# Mutating an antibody Fv against Chryseobacterium TonB

The surface covered by this antibody fragment comprised a helix, its flanking loops and a neighbouring β-strand of the energy transducer TonB from an unclassified Chryseobacterium. None of the binders was made or assayed; all structures and effects on binding were predicted.

Target sequence: MQKRITLFIGILINFIVFAQTPSGVWRSSVIIPEEIFQKFGFTEAQLKTDTEPQFPGGIHILRMTVADKIDLGNVKSSKDRLKTTLYFVIESDGKISDVISIGDNDDFNKEGERIIKSIKNIWTPAKLNGEPVRFIYALPLTMAFE

Starting Fv: VH: QVQLQESGAEVMKPGASVKISCKATGYTSKPYTMEWVKQRPGHGLEWIGEIFPKKGFIYYNEKFKGKATFTADTSSNTAYMQLSSLTSEDSAVYYCARIDRSGEYWGQGTTLTVSS VL: DIELTQSPATLSVTPGDSVSLSCRASQSVGKELHWYQQKSHESPRLLIKYANQLVSGIPSRFSGSGSGTDFTLSINSVETEDFGMYFCQQRYDQLFTFGGGTKLEIK

Structure prediction before any mutation:
């Protein structure tokens, strides 16, 4: 019994470390990294809501808004394809409070963050048991040059 | 008023690649997206992804990453989708759809047959 | 992925009948549910956007209702031109998905 408990503790520790390594809450097709949870002060449990935030008109309008607002003059790259993921907090009042990007081009990251900060539309917040709650939204961006 | 013309039907061998075009005519440089949709008999409709041609923004359905590649030539109002490493699972009708402020417009579809 | 389940798979009716087509989402999609019609050998055509907004140029006999997980497309007094496939699509998630479709056919 004691050796099985010790073995299970060791297995659980390894499993916990392994699970934390690829950890993140799947938001449709986007995984939220553990460092984003830490930087925003969230737990995974806080993202288990009844509804997710809604941009006015939906994700398609959000994507079009981002595409319209990008200033190509702010982004320099020798690559033919740029990627970033924008993580931002939708507060319980529907306002964006913070944004962090993870991507391999600093100019594209900064431009994506600038755009998100500039969007003043009020989101419909996430809800849990009928109450608005704050939520981490993840928006991947890929830009290809022709 | 916008009309989308897709390239003609293709018959391809397994392992080949194919590039389907979608040319817009009718009007104008309004901001728009071009979406791609796959339809197989008995499997309904699958969204492959979208491109915002003016700025080159792209979103892929994860299922189609590595299979589909979107490009666009804004000077000719033409969007492209390349399908690589073809298998019989890729045999389908492929639609392009343009979405702008005036509405949603669909191409006539491109039939792809992959057979040995 | 958000799955959309349409029912019934086939609905056989006489012109003049009123019908309702069901779409059920595996999780809430708010109002981000859209309805398409596809006639034989044609491209899909958008009928209803945002669950209940009739697209310009679509006949008023079409209407949509619902929110969250349960959605309905209604056709009051089906006309012969209405026969074909009907698909729902969600745009709530960043990955857009379609339902399996309902075939509306003449009885």
């Amino acid at each position: 019994m004691q050796k099985r408990i010790t073995l299970f503790i060791g297995i659980l520790i390894n499993f916990i470390v392994f699970a934390q390594t690829p950890s993140g809450v799947w938001r449709s097709s986007v995984i939220i990294p553990e460092e984003i949870f830490q930087k925003f002060g969230f737990t995974e449990a806080q993202l288990k809501t009844d509804t997710e935030p809604q941009f006015p008109g939906g994700i398609h309008i959000l994507r079009m808004t981002v595409a319209d607002k990008i200033d190509l003059g702010n982004v320099k790259s020798s690559k033919d394809r740029l990627k970033t993921t924008l993580y931002f907090v939708i507060e319980s009042d529907g306002k964006i409070s913070d944004v962090i990007s993870i991507g391999d081009n600093d100019d594209f990251n900064k431009e994506g963050e600038r755009i998100i900060k500039s969007i003043k539309n009020i989101w419909t917040p996430a809800k849990l048991n009928g109450e608005p709650v704050r939520f981490i939204y993840a928006l991947p961006l890929t830009m290809a040059f022709e | 008023q916008v009309q989308l013309q897709e390239s003609g039907a293709e018959v391809m061998k397994p392992g080949a690649s194919v590039k389907i075009s979608c040319k817009a005519t009718g009007y104008t440089s309004k901001p728009y997206t071009m979406e791609w949709v796959k339809q197989r008999p008995g499997h309904g409709l699958e969204w492959i992804g979208e491109i915002f041609p003016k700025k080159g923004f792209i979103y892929y359905n994860e299922k189609f990453k590595g299979k589909a590649t979107f490009t666009a030539d804004t000077s000719s109002n033409t969007a492209y989708m390349q399908l690589s490493s073809l298998t019989s699972e890729d045999s389908a009708v492929y639609y392009c759809a343009r979405i702008d402020r005036s509405g949603e417009y669909w191409g006539q579809g491109t039939t792809l047959t992959v057979s040995s | 992925d958000i799955e959309l389940t349409q029912s019934p798979a086939t609905l056989s009716v006489t012109p003049g009948d009123s019908v309702s087509l069901s779409c059920r989402a595996s999780q809430s999609v708010g109002k981000e549910l859209h309805w398409y019609q596809q006639k034989s050998h044609e491209s899909p055509r958008l009928l209803i956007k945002y669950a209940n907004q009739l697209v310009s140029g679509i006949p008023s006999r079409f209407s949509g209702s619902g929110s969250g997980t349960d959605f309905t497309l209604s056709i009051n007094s089906v006309e012969t031109e209405d026969f074909g496939m009907y698909f729902c699509q969600q745009r709530y998630d960043q990955l857009f998905t379609f339902g399996g479709g309902t075939k509306l056919e003449i009885k």

Residues are numbered sequentially along each chain, not by an antibody scheme. Binder residues carry the prefix VH or VL, and those without a prefix belong to TonB. Each mutant was derived from, and compared with, the best design so far.

## VL L95V

VL L95V probably made no difference to predicted binding. The leucine in CDR-L3 only grazed Ser29 of the target, and the shorter valine found no stable contact, so there was apparently little to lose. Leucine was retained.

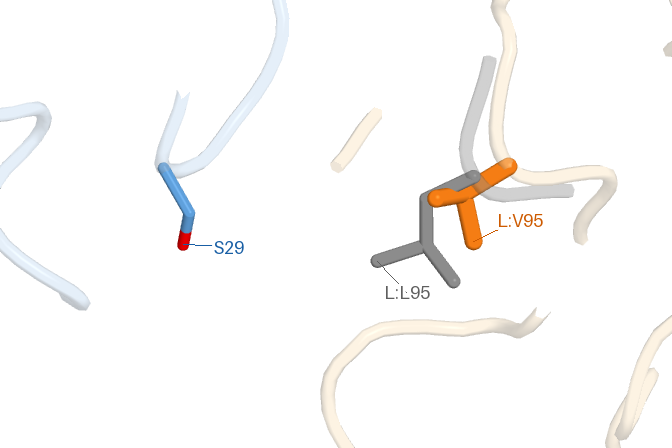
VL L95V near target Ser29, with the old side chain in gray, the new one in orange and target residues in blue. These views use one predicted model apiece and draw its polar contacts as dashes; only those that persist from model to model count as bonds in the text.

## VH F57P

In the VH F57P mutant, predicted binding was far weaker than in the starting design. The CDR-H2 phenylalanine had rested against a hydrophobic patch formed by Val66, Ala67, Ile70, Phe108 and Met143. With proline, the complex could not be modelled reliably. Loss of the aromatic ring was a likely cause, although proline may also have distorted the backbone where its neighbours paired with the target strand. The mutation was discarded.

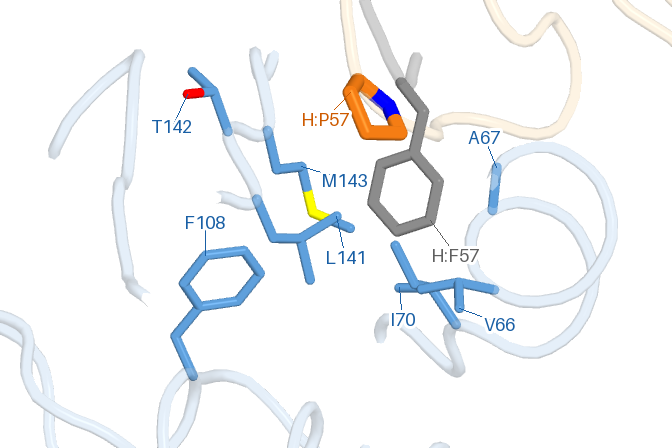
VH F57P with target Val66, Ala67, Ile70, Phe108 and Met143.

## VL Q94W

The expected effect of VL Q94W on affinity was severely detrimental. This CDR-L3 glutamine had packed against Ile59 and hydrogen-bonded to the backbone of Ala138, while its own backbone bonded to Arg63. The mutant had no dependable binding geometry, perhaps because a bulky indole could not take the place of a slender polar side chain. Glutamine stayed.

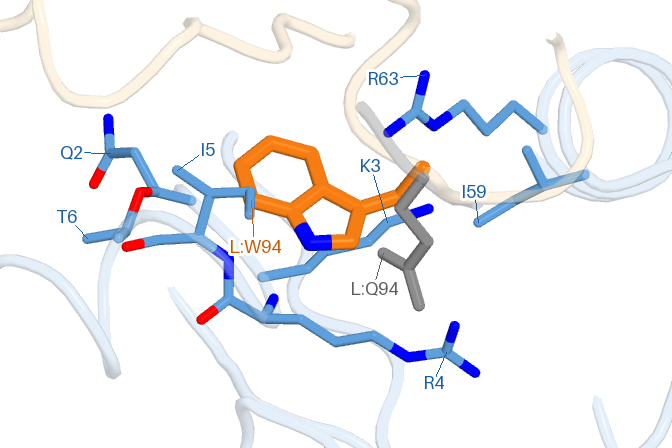
VL Q94W with target Ile59, Arg63 and the segment from Gln2 to Thr6.

## VH G103S

VH G103S was predicted to improve binding. Neither glycine nor serine at this CDR-H3 position touched the target consistently, so direct contacts did not explain the gain. Serine allows fewer backbone conformations than glycine and may have steadied the loop. The mutation was carried forward.

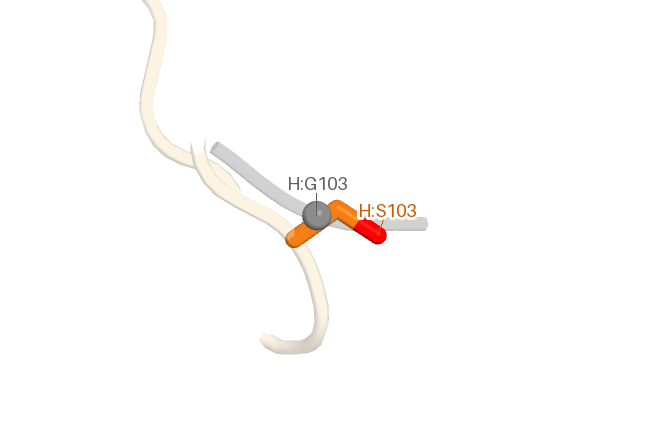
VH G103S, with no target residue near enough to be shown.

## VH R101Y

The VH R101Y mutant was expected to bind about as strongly as the best design so far. The CDR-H3 arginine lay against Ile61 and hydrogen-bonded to Thr65; tyrosine kept the Ile61 contact and exchanged the hydrogen bond for packing against Met64. Nearby, His60 gained contact with VH Ile99 but lost its interactions with VL Tyr50. These exchanges seemed to cancel, and the mutation was not kept.

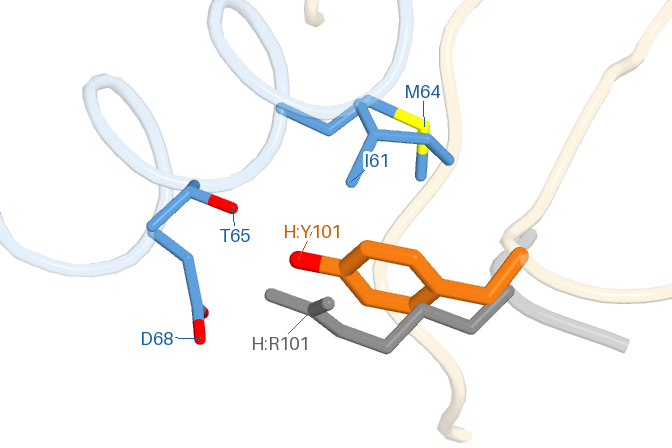
VH R101Y with target Ile61, Met64, Thr65 and Asp68.

## VL F96W

No effect on affinity was expected from VL F96W. The CDR-L3 phenylalanine touched Ile59 and His60, whereas tryptophan touched only His60. That histidine gained a hydrogen bond and packing with VH Thr33, as well as packing with VH Ile99, but parted from VL Tyr50. VH Lys55 also lost contact with Leu72. The larger ring appeared to redistribute contacts without net benefit, and phenylalanine remained.

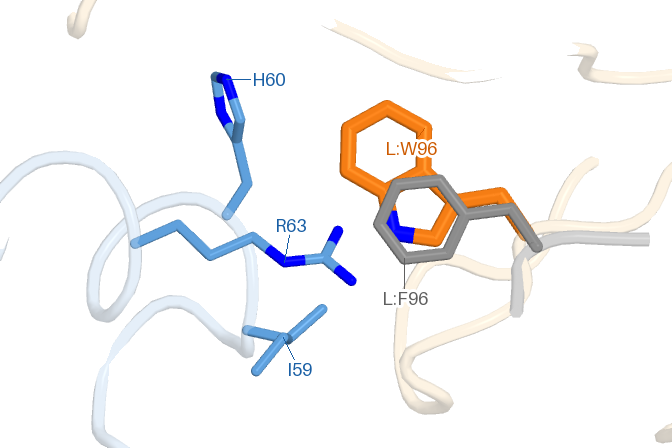
VL F96W with target Ile59, His60 and Arg63.

## VL E32Y

VL E32Y strengthened the modelled binding. The CDR-L1 glutamate had scarcely reached Gln54, Gly57 and Gly58, but tyrosine packed against this target loop. The backbone of VL Tyr92 also gained a hydrogen bond to Gln54, although VL Tyr50 stopped packing against His60. Glycines leave the main chain exposed, which plausibly suited a flat ring better than a strongly hydrated carboxylate. The mutation was adopted alongside VH G103S.

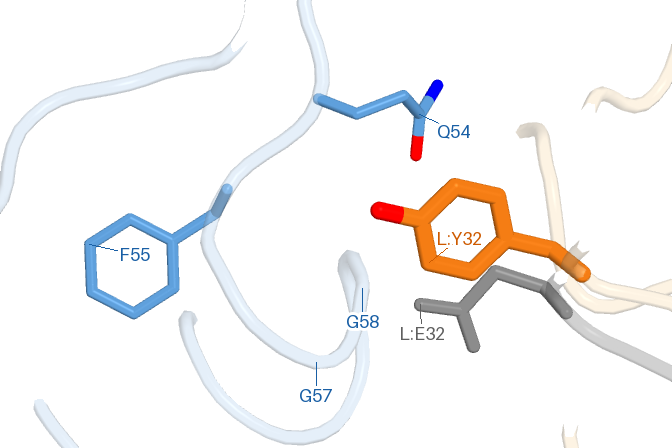
VL E32Y with target Gln54, Phe55, Gly57 and Gly58.

## VH R101Y on VH G103S + VL E32Y

With VH R101Y in this new background, computed binding was about as strong as in the best design so far. Here arginine packed against Ile61 and Met64, hydrogen-bonded to Thr65 and formed a salt bridge with Asp68. Tyrosine preserved only the packing. The polar contacts therefore seemed to add little, as often happens when water competes for the same groups. Arginine was left in place.

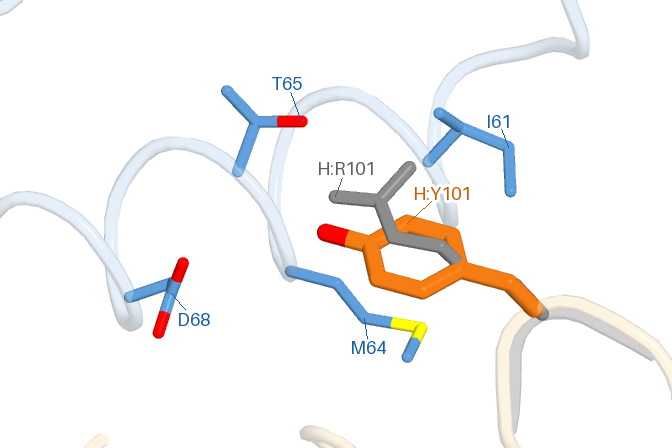
VH R101Y beside target Ile61, Met64, Thr65 and Asp68.

## VH I58V

The predicted effect of VH I58V on affinity was beneficial. Both residues joined CDR-H2 to Thr142 through a main-chain hydrogen bond, but valine also packed against that threonine. VH Phe52 gained contact with Asp68, while VH Lys55 lost packing against Ile70 and VH Phe57 against Val66. Valine retains the β-branching that favors an extended backbone, and its smaller size may have let it settle more closely against the strand. This mutant became the best design so far.

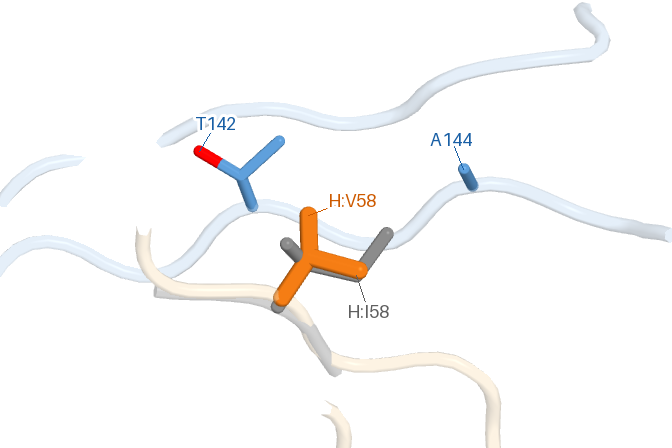
VH I58V with target Thr142 and Ala144.

## VH R101Y on VH I58V + VH G103S + VL E32Y

VH R101Y again probably left predicted binding unchanged. Arginine now touched only Ile61, whereas tyrosine added packing against Met64 and a hydrogen bond to Thr65. Since neither losing nor gaining polar contacts here had altered the outcome, the position appeared to accept either residue. The mutation was set aside.

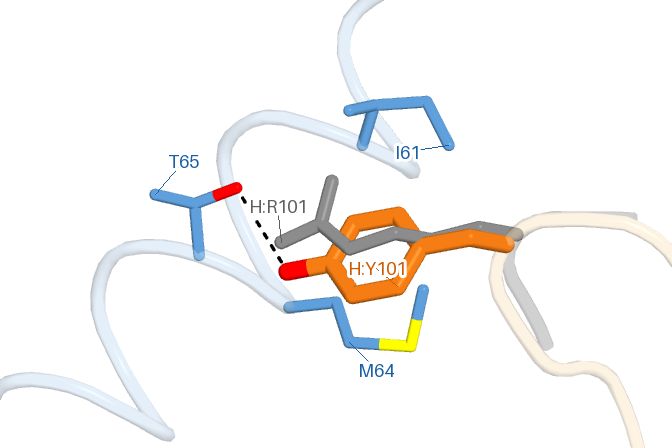
VH R101Y with target Ile61, Met64 and Thr65.

## VL N52T

In the VL N52T mutant, modelled binding roughly matched that of the best design so far. One small polar residue replaced another in CDR-L2, and neither made lasting contact with TonB, which was consistent with the lack of effect. Asparagine was kept.

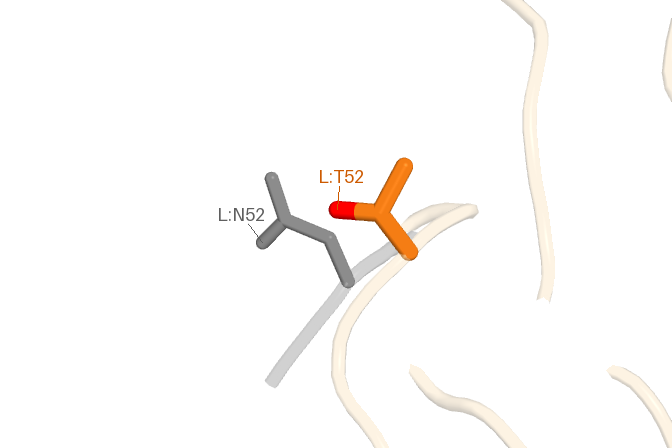
VL N52T, with no target residue close enough to appear.

## VH Y32W

VH Y32W had no expected effect on affinity. Tyrosine and tryptophan at this CDR-H1 position both merely brushed Met64. The extra ring area evidently did not become useful interface, and the mutation was not adopted.

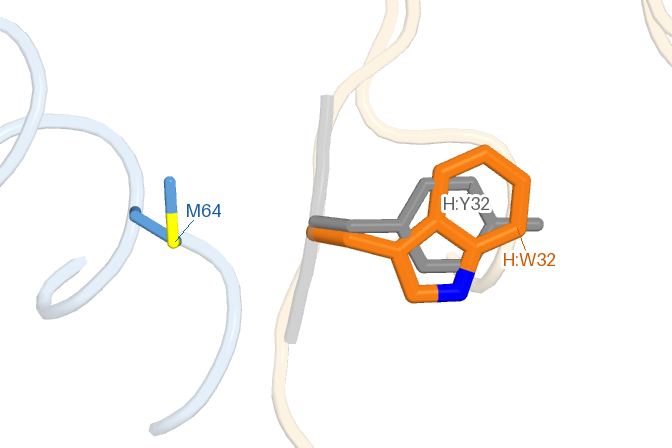
VH Y32W with target Met64.

## VH F52Y

VH F52Y probably made no difference to computed binding. The CDR-H2 phenylalanine lay along the target helix at Met64, Ala67 and Asp68. Tyrosine added a hydrogen bond to Asp68 but gave up Met64, while VH Phe57 gained contact with Leu141. The lost packing and the cost of desolvating a hydroxyl may have offset these gains. Phenylalanine was retained.

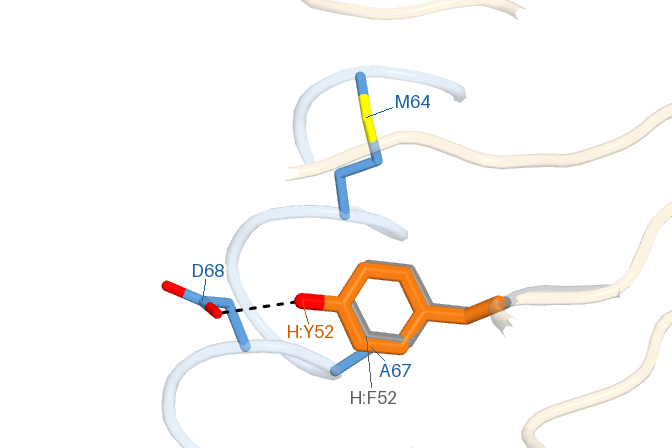
VH F52Y with target Met64, Ala67 and Asp68.

## VL F96R

The VL F96R mutant was predicted to bind more weakly than the best design so far. Arginine kept the His60 contact, lost Ile59 and brought a positive charge close to Arg63; a new hydrogen bond from VL Gln94 to Arg63 did not compensate. Tryptophan had earlier lost Ile59 without penalty, so charge repulsion or the absence of an aromatic ring was the likelier cause. The mutation was rejected.

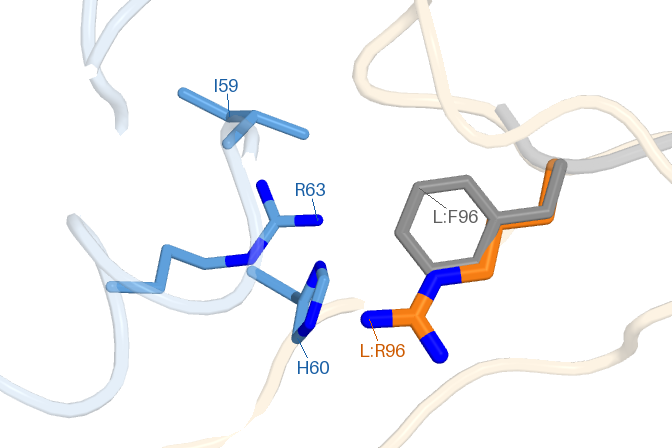
VL F96R with target Ile59, His60 and Arg63.

## VH F57W

The computed effect of VH F57W on affinity was strongly detrimental. Phenylalanine had contacted Ala67, Ile70, Phe108 and Met143. Of these, tryptophan kept only Ala67, lying instead against Arg63, Val66 and Leu141, while VH Val58 gained contact with Ala144. The indole was probably too large for the original site. Together with the proline mutant, this suggested a need for a closely fitting ring, and phenylalanine stayed.

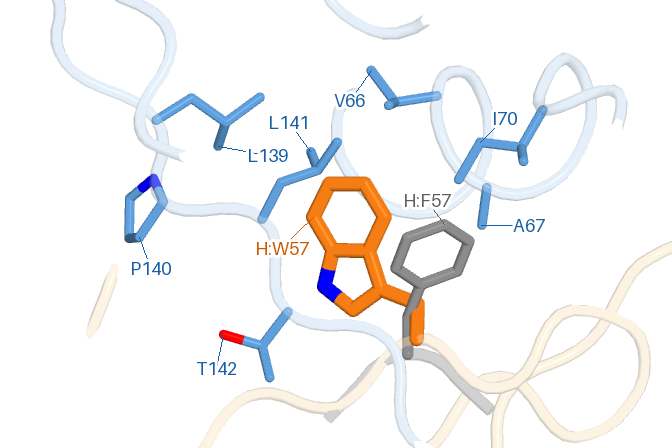
VH F57W with target Val66, Ala67, Ile70 and the strand from Leu139 to Thr142.

## VL Y50W

VL Y50W was predicted to impair binding. The CDR-L2 tyrosine had rested on Gly57 and hydrogen-bonded to its backbone. Tryptophan made only glancing contact there, and VL Phe96 lost its packing against His60. The indole presumably could not reproduce the placement of both ring and hydroxyl. The mutation was dropped.

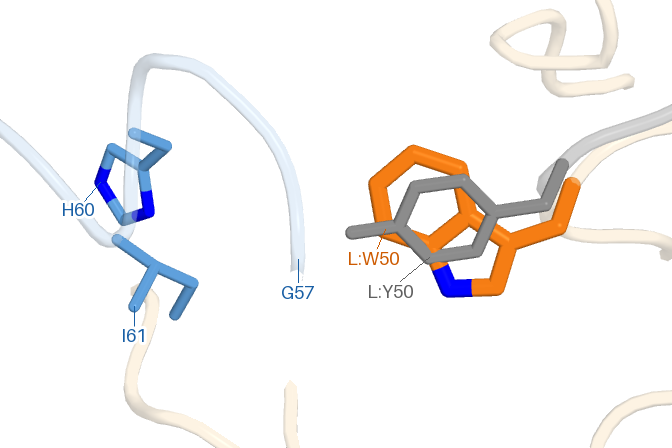
VL Y50W with target Gly57, His60 and Ile61.

## VL D93L

In the VL D93L mutant, expected binding was about as strong as in the best design so far. The CDR-L3 aspartate lightly touched Ile59, whereas leucine packed against Glu52. A charged partner probably offered little reward for a hydrophobic side chain, and aspartate was kept.

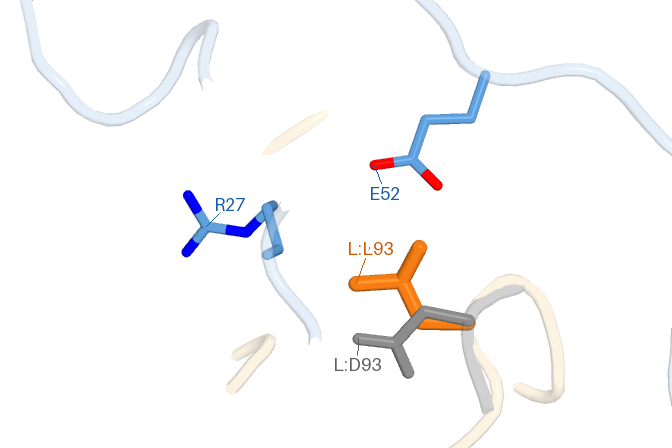
VL D93L with target Arg27 and Glu52.

## VH I58V + VH G103S + VL E32Y

The best design overall was VH I58V + VH G103S + VL E32Y. It was predicted to bind far better than the starting Fv, and its interface was modelled with confidence.

Final Fv: VH: QVQLQESGAEVMKPGASVKISCKATGYTSKPYTMEWVKQRPGHGLEWIGEIFPKKGFVYYNEKFKGKATFTADTSSNTAYMQLSSLTSEDSAVYYCARIDRSSEYWGQGTTLTVSS VL: DIELTQSPATLSVTPGDSVSLSCRASQSVGKYLHWYQQKSHESPRLLIKYANQLVSGIPSRFSGSGSGTDFTLSINSVETEDFGMYFCQQRYDQLFTFGGGTKLEIK

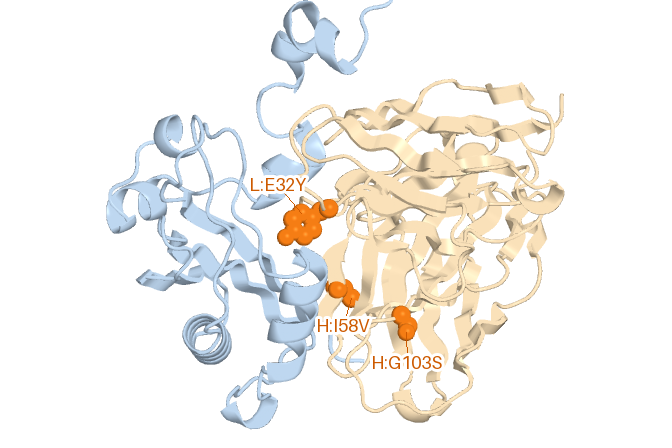
The final complex, with TonB in pale blue, the Fv in pale orange and the side chains of VH I58V + VH G103S + VL E32Y as orange spheres.

In the heavy chain, the predictions favored phenylalanine at VH 57, fitted against Ala67, Ile70, Phe108 and Met143. On either side, VH Gly56 and VH Val58 paired with the backbone of the target strand, with valine preferred to isoleucine. Serine was preferred to glycine at VH 103, despite lacking a steady contact. The salt bridge from VH Glu50 to Arg63 and the hydrogen bonds from VH Lys55 to the target backbone were present in both starting and final designs, but neither position was mutated.

In the light chain, the predictions favored tyrosines at VL 32 and VL 50 against the glycine-containing loop, glutamine at VL 94 reaching the backbone of Ala138, and an aromatic ring at VL 96 beside His60. They argued against proline at VH 57, against tryptophan at VH 57, VL 50 or VL 94, and against a positive charge facing Arg63.